# Swapping side chains on a minibinder for an ATP-cone domain

The surface this binder covers is mostly helical. It belongs to an ATP-cone domain-containing protein from the Microgenomates group, where a stretch of small side chains and accessible backbone runs into a loop beside a helix rich in aromatic rings. Charged residues sit around the edge.

Target sequence: MAMTDKKQVLKLDGSIEVFDPQKIKRVVCAAGLTNEQGEKLIATVSDFIYSMGENPVSSEIIRDKVYEELKKASSYTAGLFAWYEKTKEKNNNLQLSKI

Starting minibinder, 94 residues: SEEERRAAVEELKKLLEKQFKGTNIKIEKMQILEDENQVEIVVRNEFTGIEIVAEIDLDELVENPDKKEVVKEVIDVFWKKHFELIKDELVDLF

Backbone model:
């Protein structure tokens, strides 16, 4: 594995950062997943993301995969993310800012 | 009656425990606040250690024949408050 072949994420604001599954785990556990659920979720998401040929990977694809796995683990936590997505779309409609 | 109020609170607790089943969220306390005529519900996220509080009208709990509606309202309050606690990290995640 070359030193520069780490997966990168294209964020919603257009910036790029290194894919960090521990960041995902911290957030989903703060949202209600147990430690065991969080570890399983990030293993599945990481396998999915690294199987893709794309680099960087859109954060929207990562979000959709995380939400898919959250629904399997916890309906409460999946509902929190769905509530967030509704709030995000409303703000985007009111504030048309890409940059 | 006092017995009816306590029974309604216990039923709500059981329904909320079903909603949190399999999560790291535990109900720490449910108590009747007599002066405000409300039920206080305190949950704790065992990963962060942070507590979230919801309050609902006691009469609406006792008199509502469909406790599932009360559960939905309580969960909506918890989602909103929970999001506010983690929103910066959640926004930064994506």
């Amino acid at each position: 594995m070359a030193m520069t072949d780490k997966k990168q994420v294209l964020k919603l604001d257009g910036s790029i950062e290194v894919f960090d599954p521990q960041k995902i785990k911290r957030v989903v556990c703060a949202a209600g997943l147990t430690n065991e659920q969080g570890e399983k979720l990030i293993a599945t998401v990481s396998d999915f993301i690294y199987s893709m040929g794309e680099n960087p990977v859109s954060s929207e694809i990562i979000r959709d995969k995380v939400y898919e796995e959250l629904k399997k683990a916890s309906s409460y936590t999946a509902g929190l993310f769905a509530w967030y997505e509704k709030t995000k779309e409303k703000n985007n409609n009111l504030q048309l800012s890409k940059i | 009656s006092e017995e009816e109020r306590r029974a309604a609170v216990e039923e709500l607790k059981k329904l909320l425990e079903k909603q949190f089943k399999g999560t790291n969220i535990k109900i720490e306390k449910m108590q009747i606040l007599e002066d405000e005529n409300q039920v206080e519900i305190v949950v704790r996220n065992e990963f962060t250690g942070i507590e979230i509080v919801a309050e609902i009208d006691l009469d609406e709990l006792v008199e509502n024949p469909d406790k599932k509606e009360v559960v939905k309202e309580v969960i909506d309050v918890f989602w909103k408050k929970h999001f506010e606690l983690i929103k910066d990290e959640l926004v930064d995640l994506f």

The binder lays its third helix against the target's Tyr76, Leu80, Trp83 and Tyr84, with its tail reaching Lys23 and Leu12. Meanwhile, binder Asn24 and Asn45 hydrogen-bond to the target's backbone between Cys29 and Leu33.

All structures and effects here come from computational prediction, not measurement. Each mutant combines several swaps and is compared with the incumbent, the best design so far.

## I25V + N45P + L93R

Together, I25V + N45P + L93R leave predicted affinity about unchanged. Binder Pro45 gives up the hydrogen bonds to the target's Cys29 and Ala30, and the smaller Val25 loses target Gly32. In the tail, Arg93 keeps target Val27 but leaves Ile24. These losses seem tolerable here, and the starting design stays.

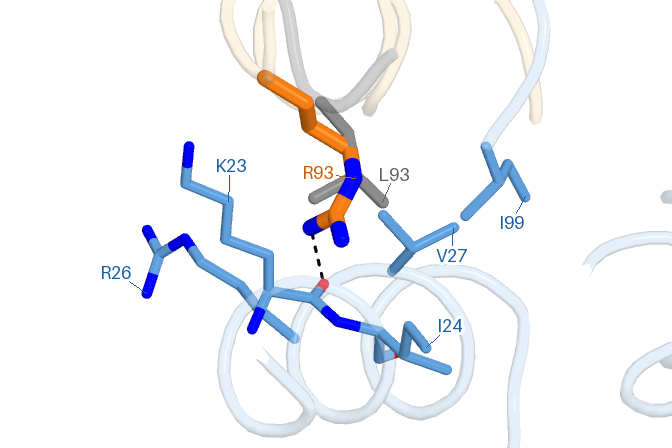
L93R near target Lys23, Ile24 and Val27, with the old binder laid onto the new pose, the old side chain gray, the new one orange and target residues blue. Each close-up shows one of several predicted models, with close polar atoms joined by dashes; some don't hold up in repeat predictions, and the text doesn't count them.

## N24Q + D92N + L93M

Following N24Q + D92N + L93M, predicted binding is reduced. The longer Gln24 in the binder's loop loses the hydrogen bond to target Cys29 and the packing on Gly32. Neutral Asn92 cannot keep the salt bridge to target Lys23, while Met93 shifts from that lysine toward Phe81. Either polar loss could contribute.

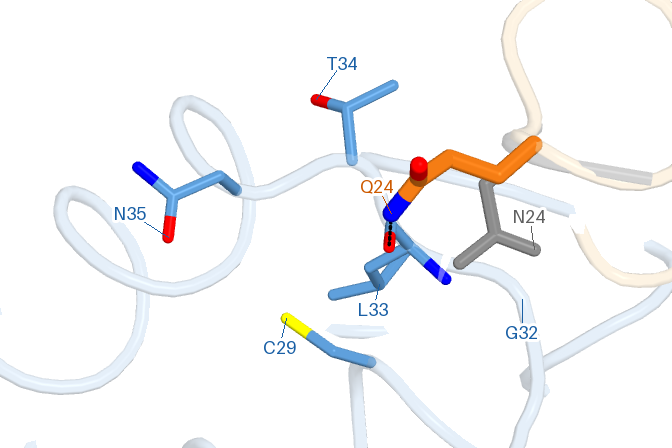
N24Q beside target Cys29, Gly32, Leu33 and Thr34.

## F47Y + D92E + L93M

With F47Y + D92E + L93M, the modelled interface is plausibly as stable as before. Binder Tyr47 adds target Arg26 to its contact with Cys29. Glu92 loses the salt bridge to target Lys23 but also escapes the like charge of Glu17. That bridge appears dispensable, and Met93 alone seems an unlikely cause of the previous drop.

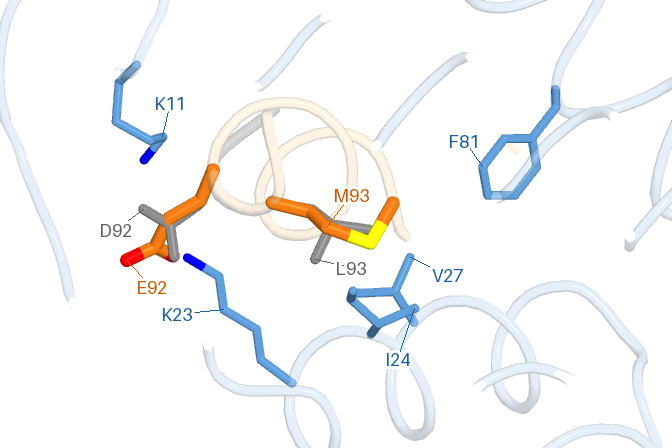
L93M and D92E near target Lys11, Lys23, Ile24, Val27 and Phe81.

## K80I + L90P + D92H

The K80I + L90P + D92H mutant is predicted to harm binding. Binder Ile80 still rests on target Trp83, but Pro90 exchanges the target's Phe81 and Tyr84 for Val27, and His92 loses its bonds to Lys23. Proline lacks a backbone NH, so it may also unsettle this end of the helix.

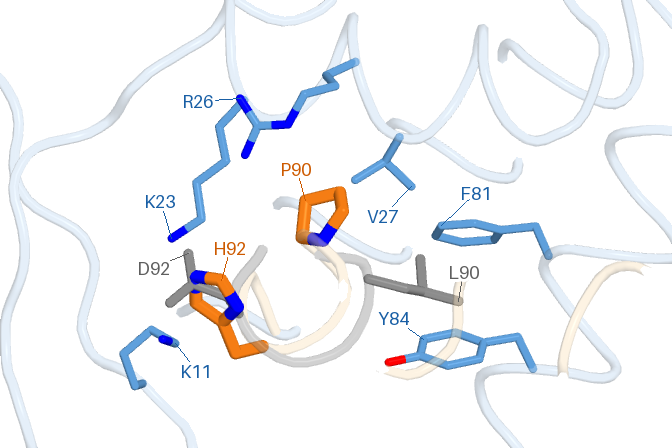
D92H and L90P near target Lys11, Lys23, Val27, Phe81 and Tyr84.

## E89F + D92E + F94P

For E89F + D92E + F94P, computed binding holds steady. Binder Phe89 covers target Arg26, Val27 and Ala30, which the glutamate hardly reached, and Glu92 pairs with Arg26 instead of Lys23. Pro94 drops the hydrogen bonds to target Leu12 and Ser59 but finds Val9. Gains and losses may cancel.

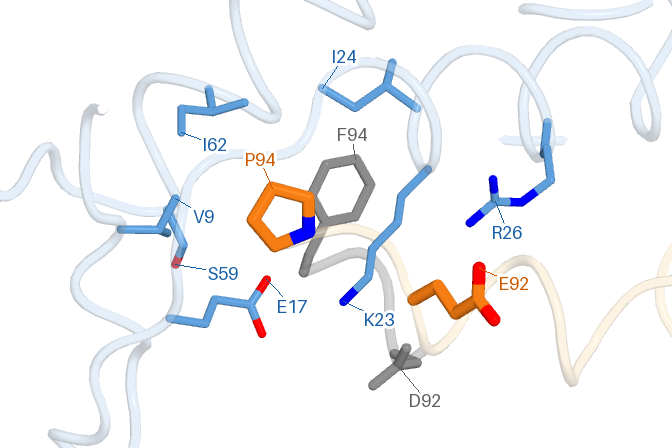
F94P and D92E near target Val9, Lys23, Arg26, Ser59 and Ile62.

## N45Y + I86S + L90M

The swaps N45Y + I86S + L90M sharply decrease predicted affinity. Binder Tyr45 extends its hydrogen bonding along the target backbone from Cys29 to Gly32, but neighboring Asn24 loses its bond to Cys29. Small, polar Ser86 no longer covers target Ala30 and Ala31, and Met90 leaves Phe81. The lost hydrophobic cover may outweigh the added bonds.

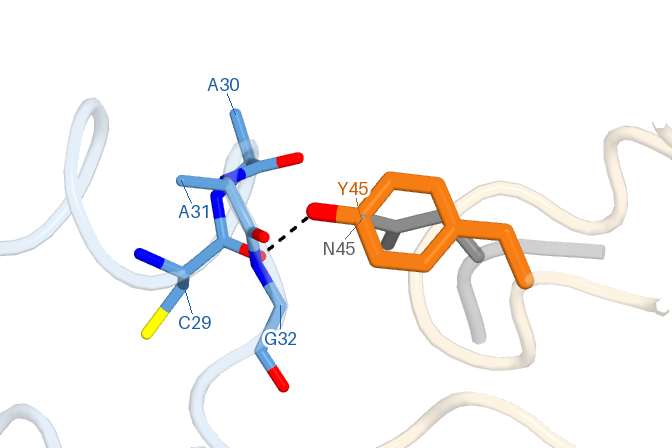
N45Y along target Cys29, Ala30, Ala31 and Gly32.

## F20G + I75V + F94K

After F20G + I75V + F94K, predicted binding is weaker. Binder Val75 still meets target Tyr76, but Gly20 has no side chain to offer that ring. Lys94 leaves the target's Ile62, Arg63 and Phe81 for Tyr84, bringing its positive charge close to Lys88. Lost packing and repulsion are both plausible costs.

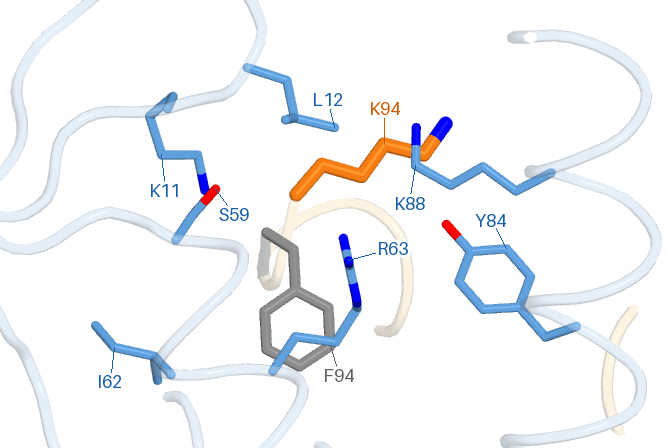
F94K among target Leu12, Ile62, Arg63, Tyr84 and Lys88.

## H82Q + E89A + L93M

H82Q + E89A + L93M gives a modelled interface about as stable as the incumbent's. Binder Gln82 keeps the histidine's hydrogen bond to target Tyr76 and moves its backbone partner from Ala30 to Ala31, so an amide seems able to do much the same job. Ala89 replaces a marginal contact, and Met93 retains target Ile24 and Val27.

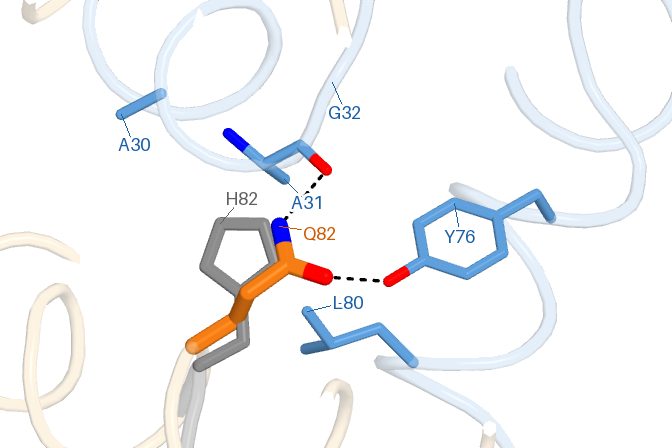
H82Q among target Ala30, Ala31, Tyr76 and Leu80.

## F78I + E89N + L93K

The combination F78I + E89N + L93K makes little difference to predicted binding. Binder Ile78 and Asn89 settle against target Tyr76 and Val27, respectively, while Lys93 largely withdraws. Binder Phe94 takes over the vacated Ile24 and Val27 on the target, suggesting that the tail can rearrange to compensate.

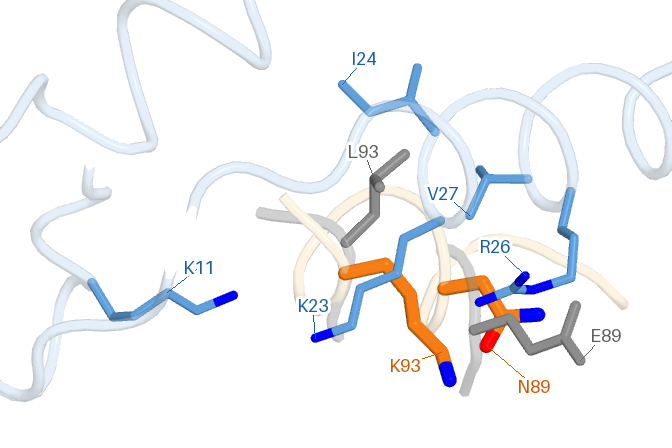
L93K and E89N near target Lys11, Lys23, Ile24 and Val27.

## G22N + I25W + E89D

With G22N + I25W + E89D, computed binding deteriorates. Binder Asn22 keeps the backbone bond to target Gln37, and Asp89 touches Val27. Bulky Trp25 gains a hydrogen bond to target Ala31 but loses Gly32, while binder Asn24 slips off Thr34. The indole may be too large to let this loop sit properly.

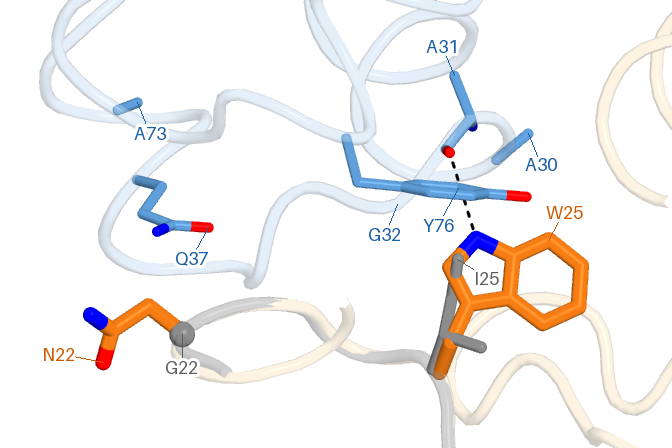
I25W and G22N near target Ala31, Gly32, Gln37 and Tyr76.

## Q19E + F47M + K81N

Together, Q19E + F47M + K81N increase predicted affinity, and this mutant becomes the incumbent. Where binder Phe47 touched only target Cys29, flexible Met47 also reaches Thr34 and Asn35. Binder His82 adds packing on target Tyr76. Glu19 only grazes that ring and Asn81 makes no lasting contact, so methionine is the most visible explanation, though its effect is not isolated.

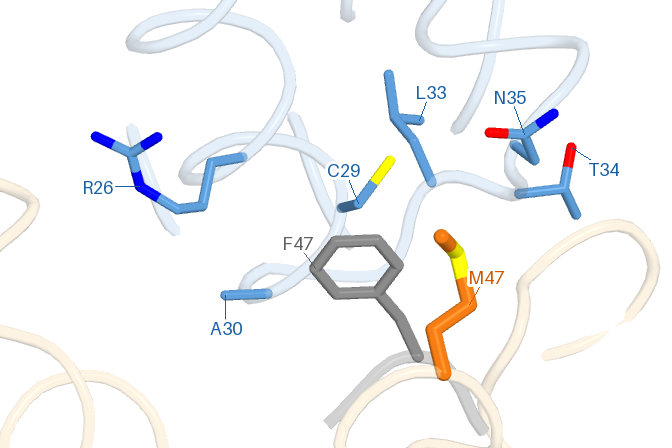
F47M beside target Cys29, Thr34 and Asn35.

## G22D + E73K + F94E

Following G22D + E73K + F94E, predicted binding is enhanced, and all three swaps carry forward. Binder Glu94 trades the phenylalanine's packing for a hydrogen bond to target Tyr84 and a salt bridge to Lys88, despite nearby Glu85. It keeps the backbone bonds to Leu12 and Ser59. Asp22 still bonds to target Gln37, and Lys73 stays off the interface. Charge pairing plausibly helps, given that the mutant with lysine at 94 fared worse.

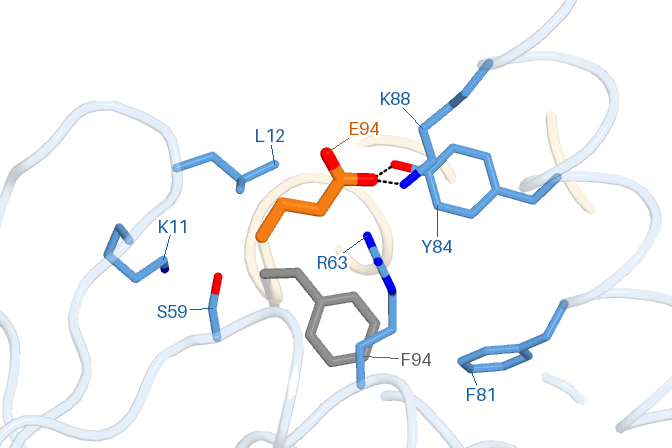
F94E among target Leu12, Ser59, Tyr84 and Lys88.

## N24T + I25L + W79M

After N24T + I25L + W79M, the modelled interface is plausibly far less stable. Binder Thr24 loses the hydrogen bonds to target Cys29 and Leu33, and Leu25 comes off Gly32. Met79 lacks the indole NH that can bond to the backbone of target Tyr76, and it misses Trp83, which the incumbent's tryptophan reaches. Weakening loop and helix together may explain the size of the drop.

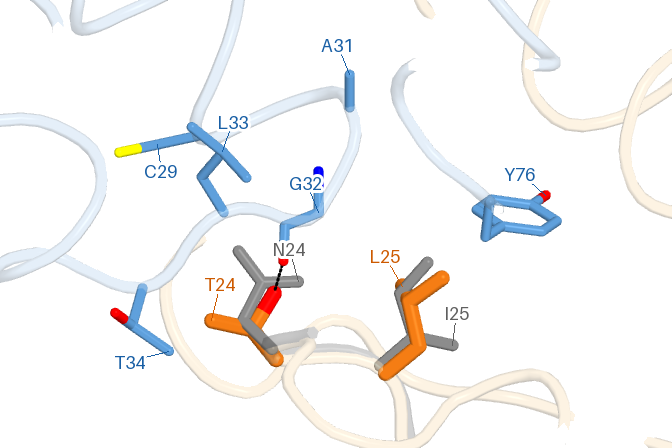
N24T and I25L near target Cys29, Gly32, Leu33 and Tyr76.

## F20L + D22S + W79L

F20L + D22S + W79L is harmful to predicted binding. Binder Leu20 and Ser22 preserve the contacts with target Tyr76 and Gln37, respectively. Leu79, like methionine, loses both the hydrogen bond to target Tyr76 and the packing on Trp83. A greasy side chain alone seems insufficient here.

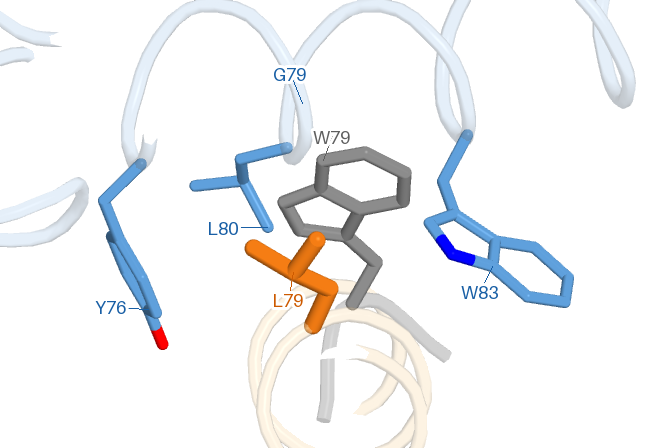
W79L near target Tyr76, Gly79, Leu80 and Trp83.

## N45R + L90F + L93Q

With N45R + L90F + L93Q, computed binding falls below the incumbent's. Binder Arg45 loses the bonds to target Cys29 and Ala30, and nearby Met47 lets go of Thr34 and Asn35. Phe90 adds target Val27, while Gln93 leaves Ile24. Since proline at 45 was tolerated without those bonds, arginine's bulk may be the greater problem.

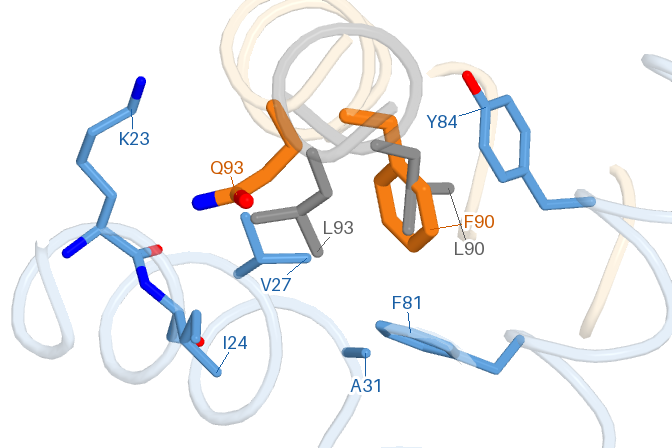
L93Q and L90F near target Lys23, Ile24, Val27, Phe81 and Tyr84.

## T23S + W79Y + K80M

The swaps T23S + W79Y + K80M barely alter predicted affinity, so the incumbent stays. Binder Tyr79 preserves the hydrogen bond to target Tyr76 and the packing on Gly79, Leu80 and Trp83. An aromatic ring with a donor therefore looks sufficient. Binder Met80 rests on target Trp83 as lysine did, and Ser23 remains peripheral.

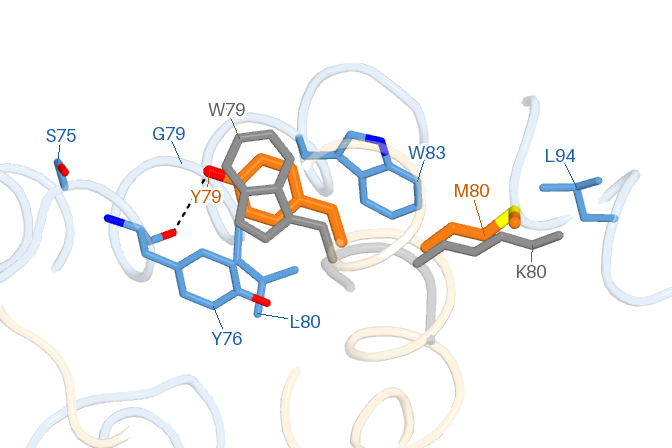
W79Y and K80M near target Tyr76, Gly79, Leu80 and Trp83.

## N45Y + M47H + D76W

Following N45Y + M47H + D76W, predicted binding is reduced. Binder Trp76 gains packing on target Trp83, but Tyr45 now only brushes Ala30. His47 hardly reaches target Cys29 and abandons Thr34 and Asn35. Binder Asn24, Ile25 and Thr48 also shed contacts, suggesting that this whole side of the interface loosens.

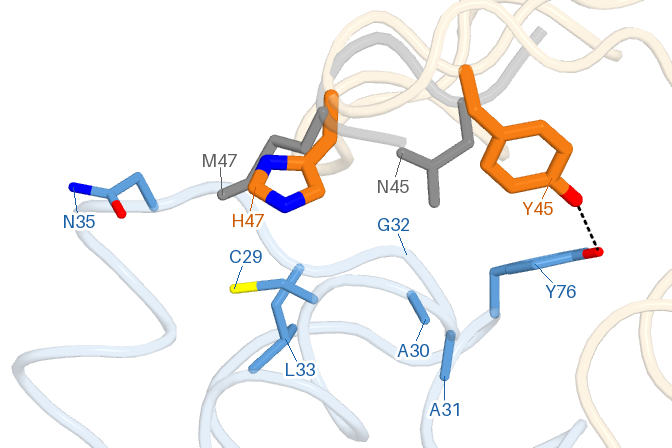
N45Y and M47H near target Cys29, Ala30, Gly32 and Asn35.

## D22I + N24Y + W79E

D22I + N24Y + W79E leaves the modelled interface much less stable. Binder Ile22 retains the backbone bond to target Gln37, but Tyr24 loses the bonds to Cys29 and Leu33. Glu79 loses the bond to target Tyr76 and the contact with Trp83. It also places a charge against nonpolar Gly79 and Leu80, which is probably costly.

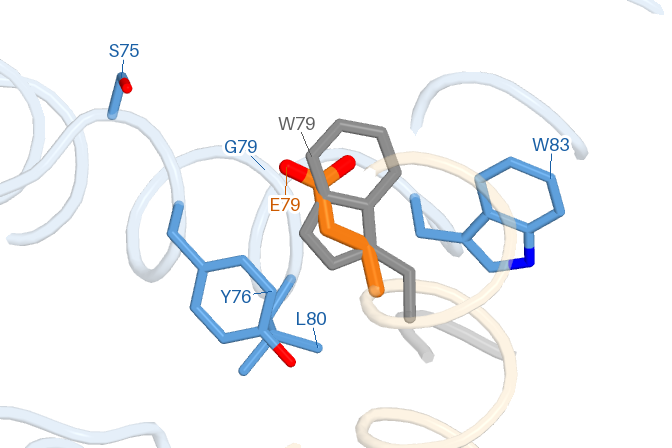
W79E near target Tyr76, Gly79, Leu80 and Trp83.

## E19S + I25V + L90Q

For predicted binding, E19S + I25V + L90Q is very harmful. Binder Ser19 remains marginal, Val25 comes off target Tyr76, and polar Gln90 keeps Phe81 but loses Tyr84. Valine at 25 was tolerated earlier, which casts suspicion on glutamine or the combination. The contacts alone do not fully explain so large a drop.

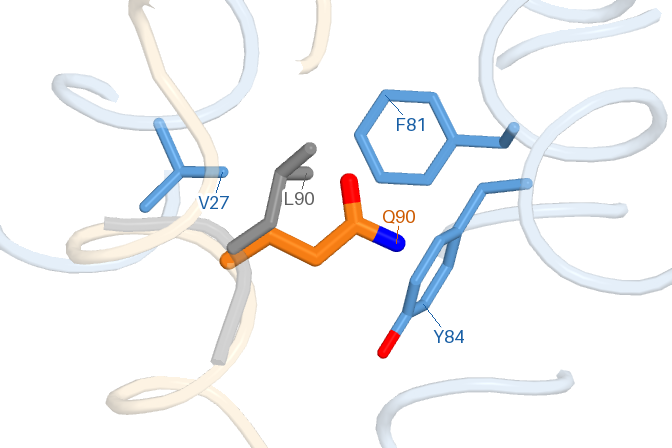
L90Q near target Val27, Phe81 and Tyr84.

## The resulting design

The best design carries Q19E + G22D + F47M + E73K + K81N + F94E. It is predicted to bind far better than the start, with a confidently modelled interface.

Final sequence: SEEERRAAVEELKKLLEKEFKDTNIKIEKMQILEDENQVEIVVRNEMTGIEIVAEIDLDELVENPDKKEVVKKVIDVFWKNHFELIKDELVDLE

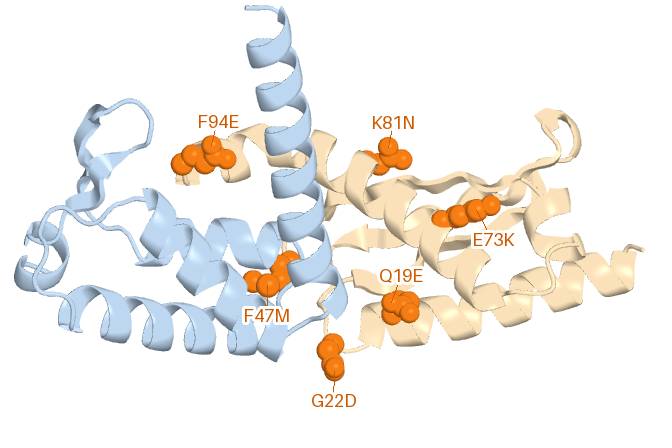
The final complex, with the target pale blue, the binder pale orange and side chains that differ from the start as orange spheres.

## What this target wants

Because the swaps come in groups, these preferences are inferences. Along the target backbone from Cys29 to Leu33, the predictions favor compact polar partners, particularly binder Asn24, whose replacements all appear in poorer mutants. They favor keeping Asn45 and Ile25 and avoiding bulk at either position, with flexible Met47 reaching target Thr34 and Asn35.

Against the target's aromatic helix, they favor tryptophan or tyrosine at binder position 79, combining a ring with a hydrogen-bond donor. Histidine or glutamine at 82 can bond to target Tyr76. Binder Phe20, Ile86 and Leu90 provide hydrophobic cover worth keeping, and shrinking them or making them polar accompanies weaker predicted binding.

The binder's tail is more forgiving, especially at 89 and 93. There the predictions favor retaining an acid at 92 and placing glutamate at 94, where it pairs with target Lys88, while avoiding a positive charge beside that lysine.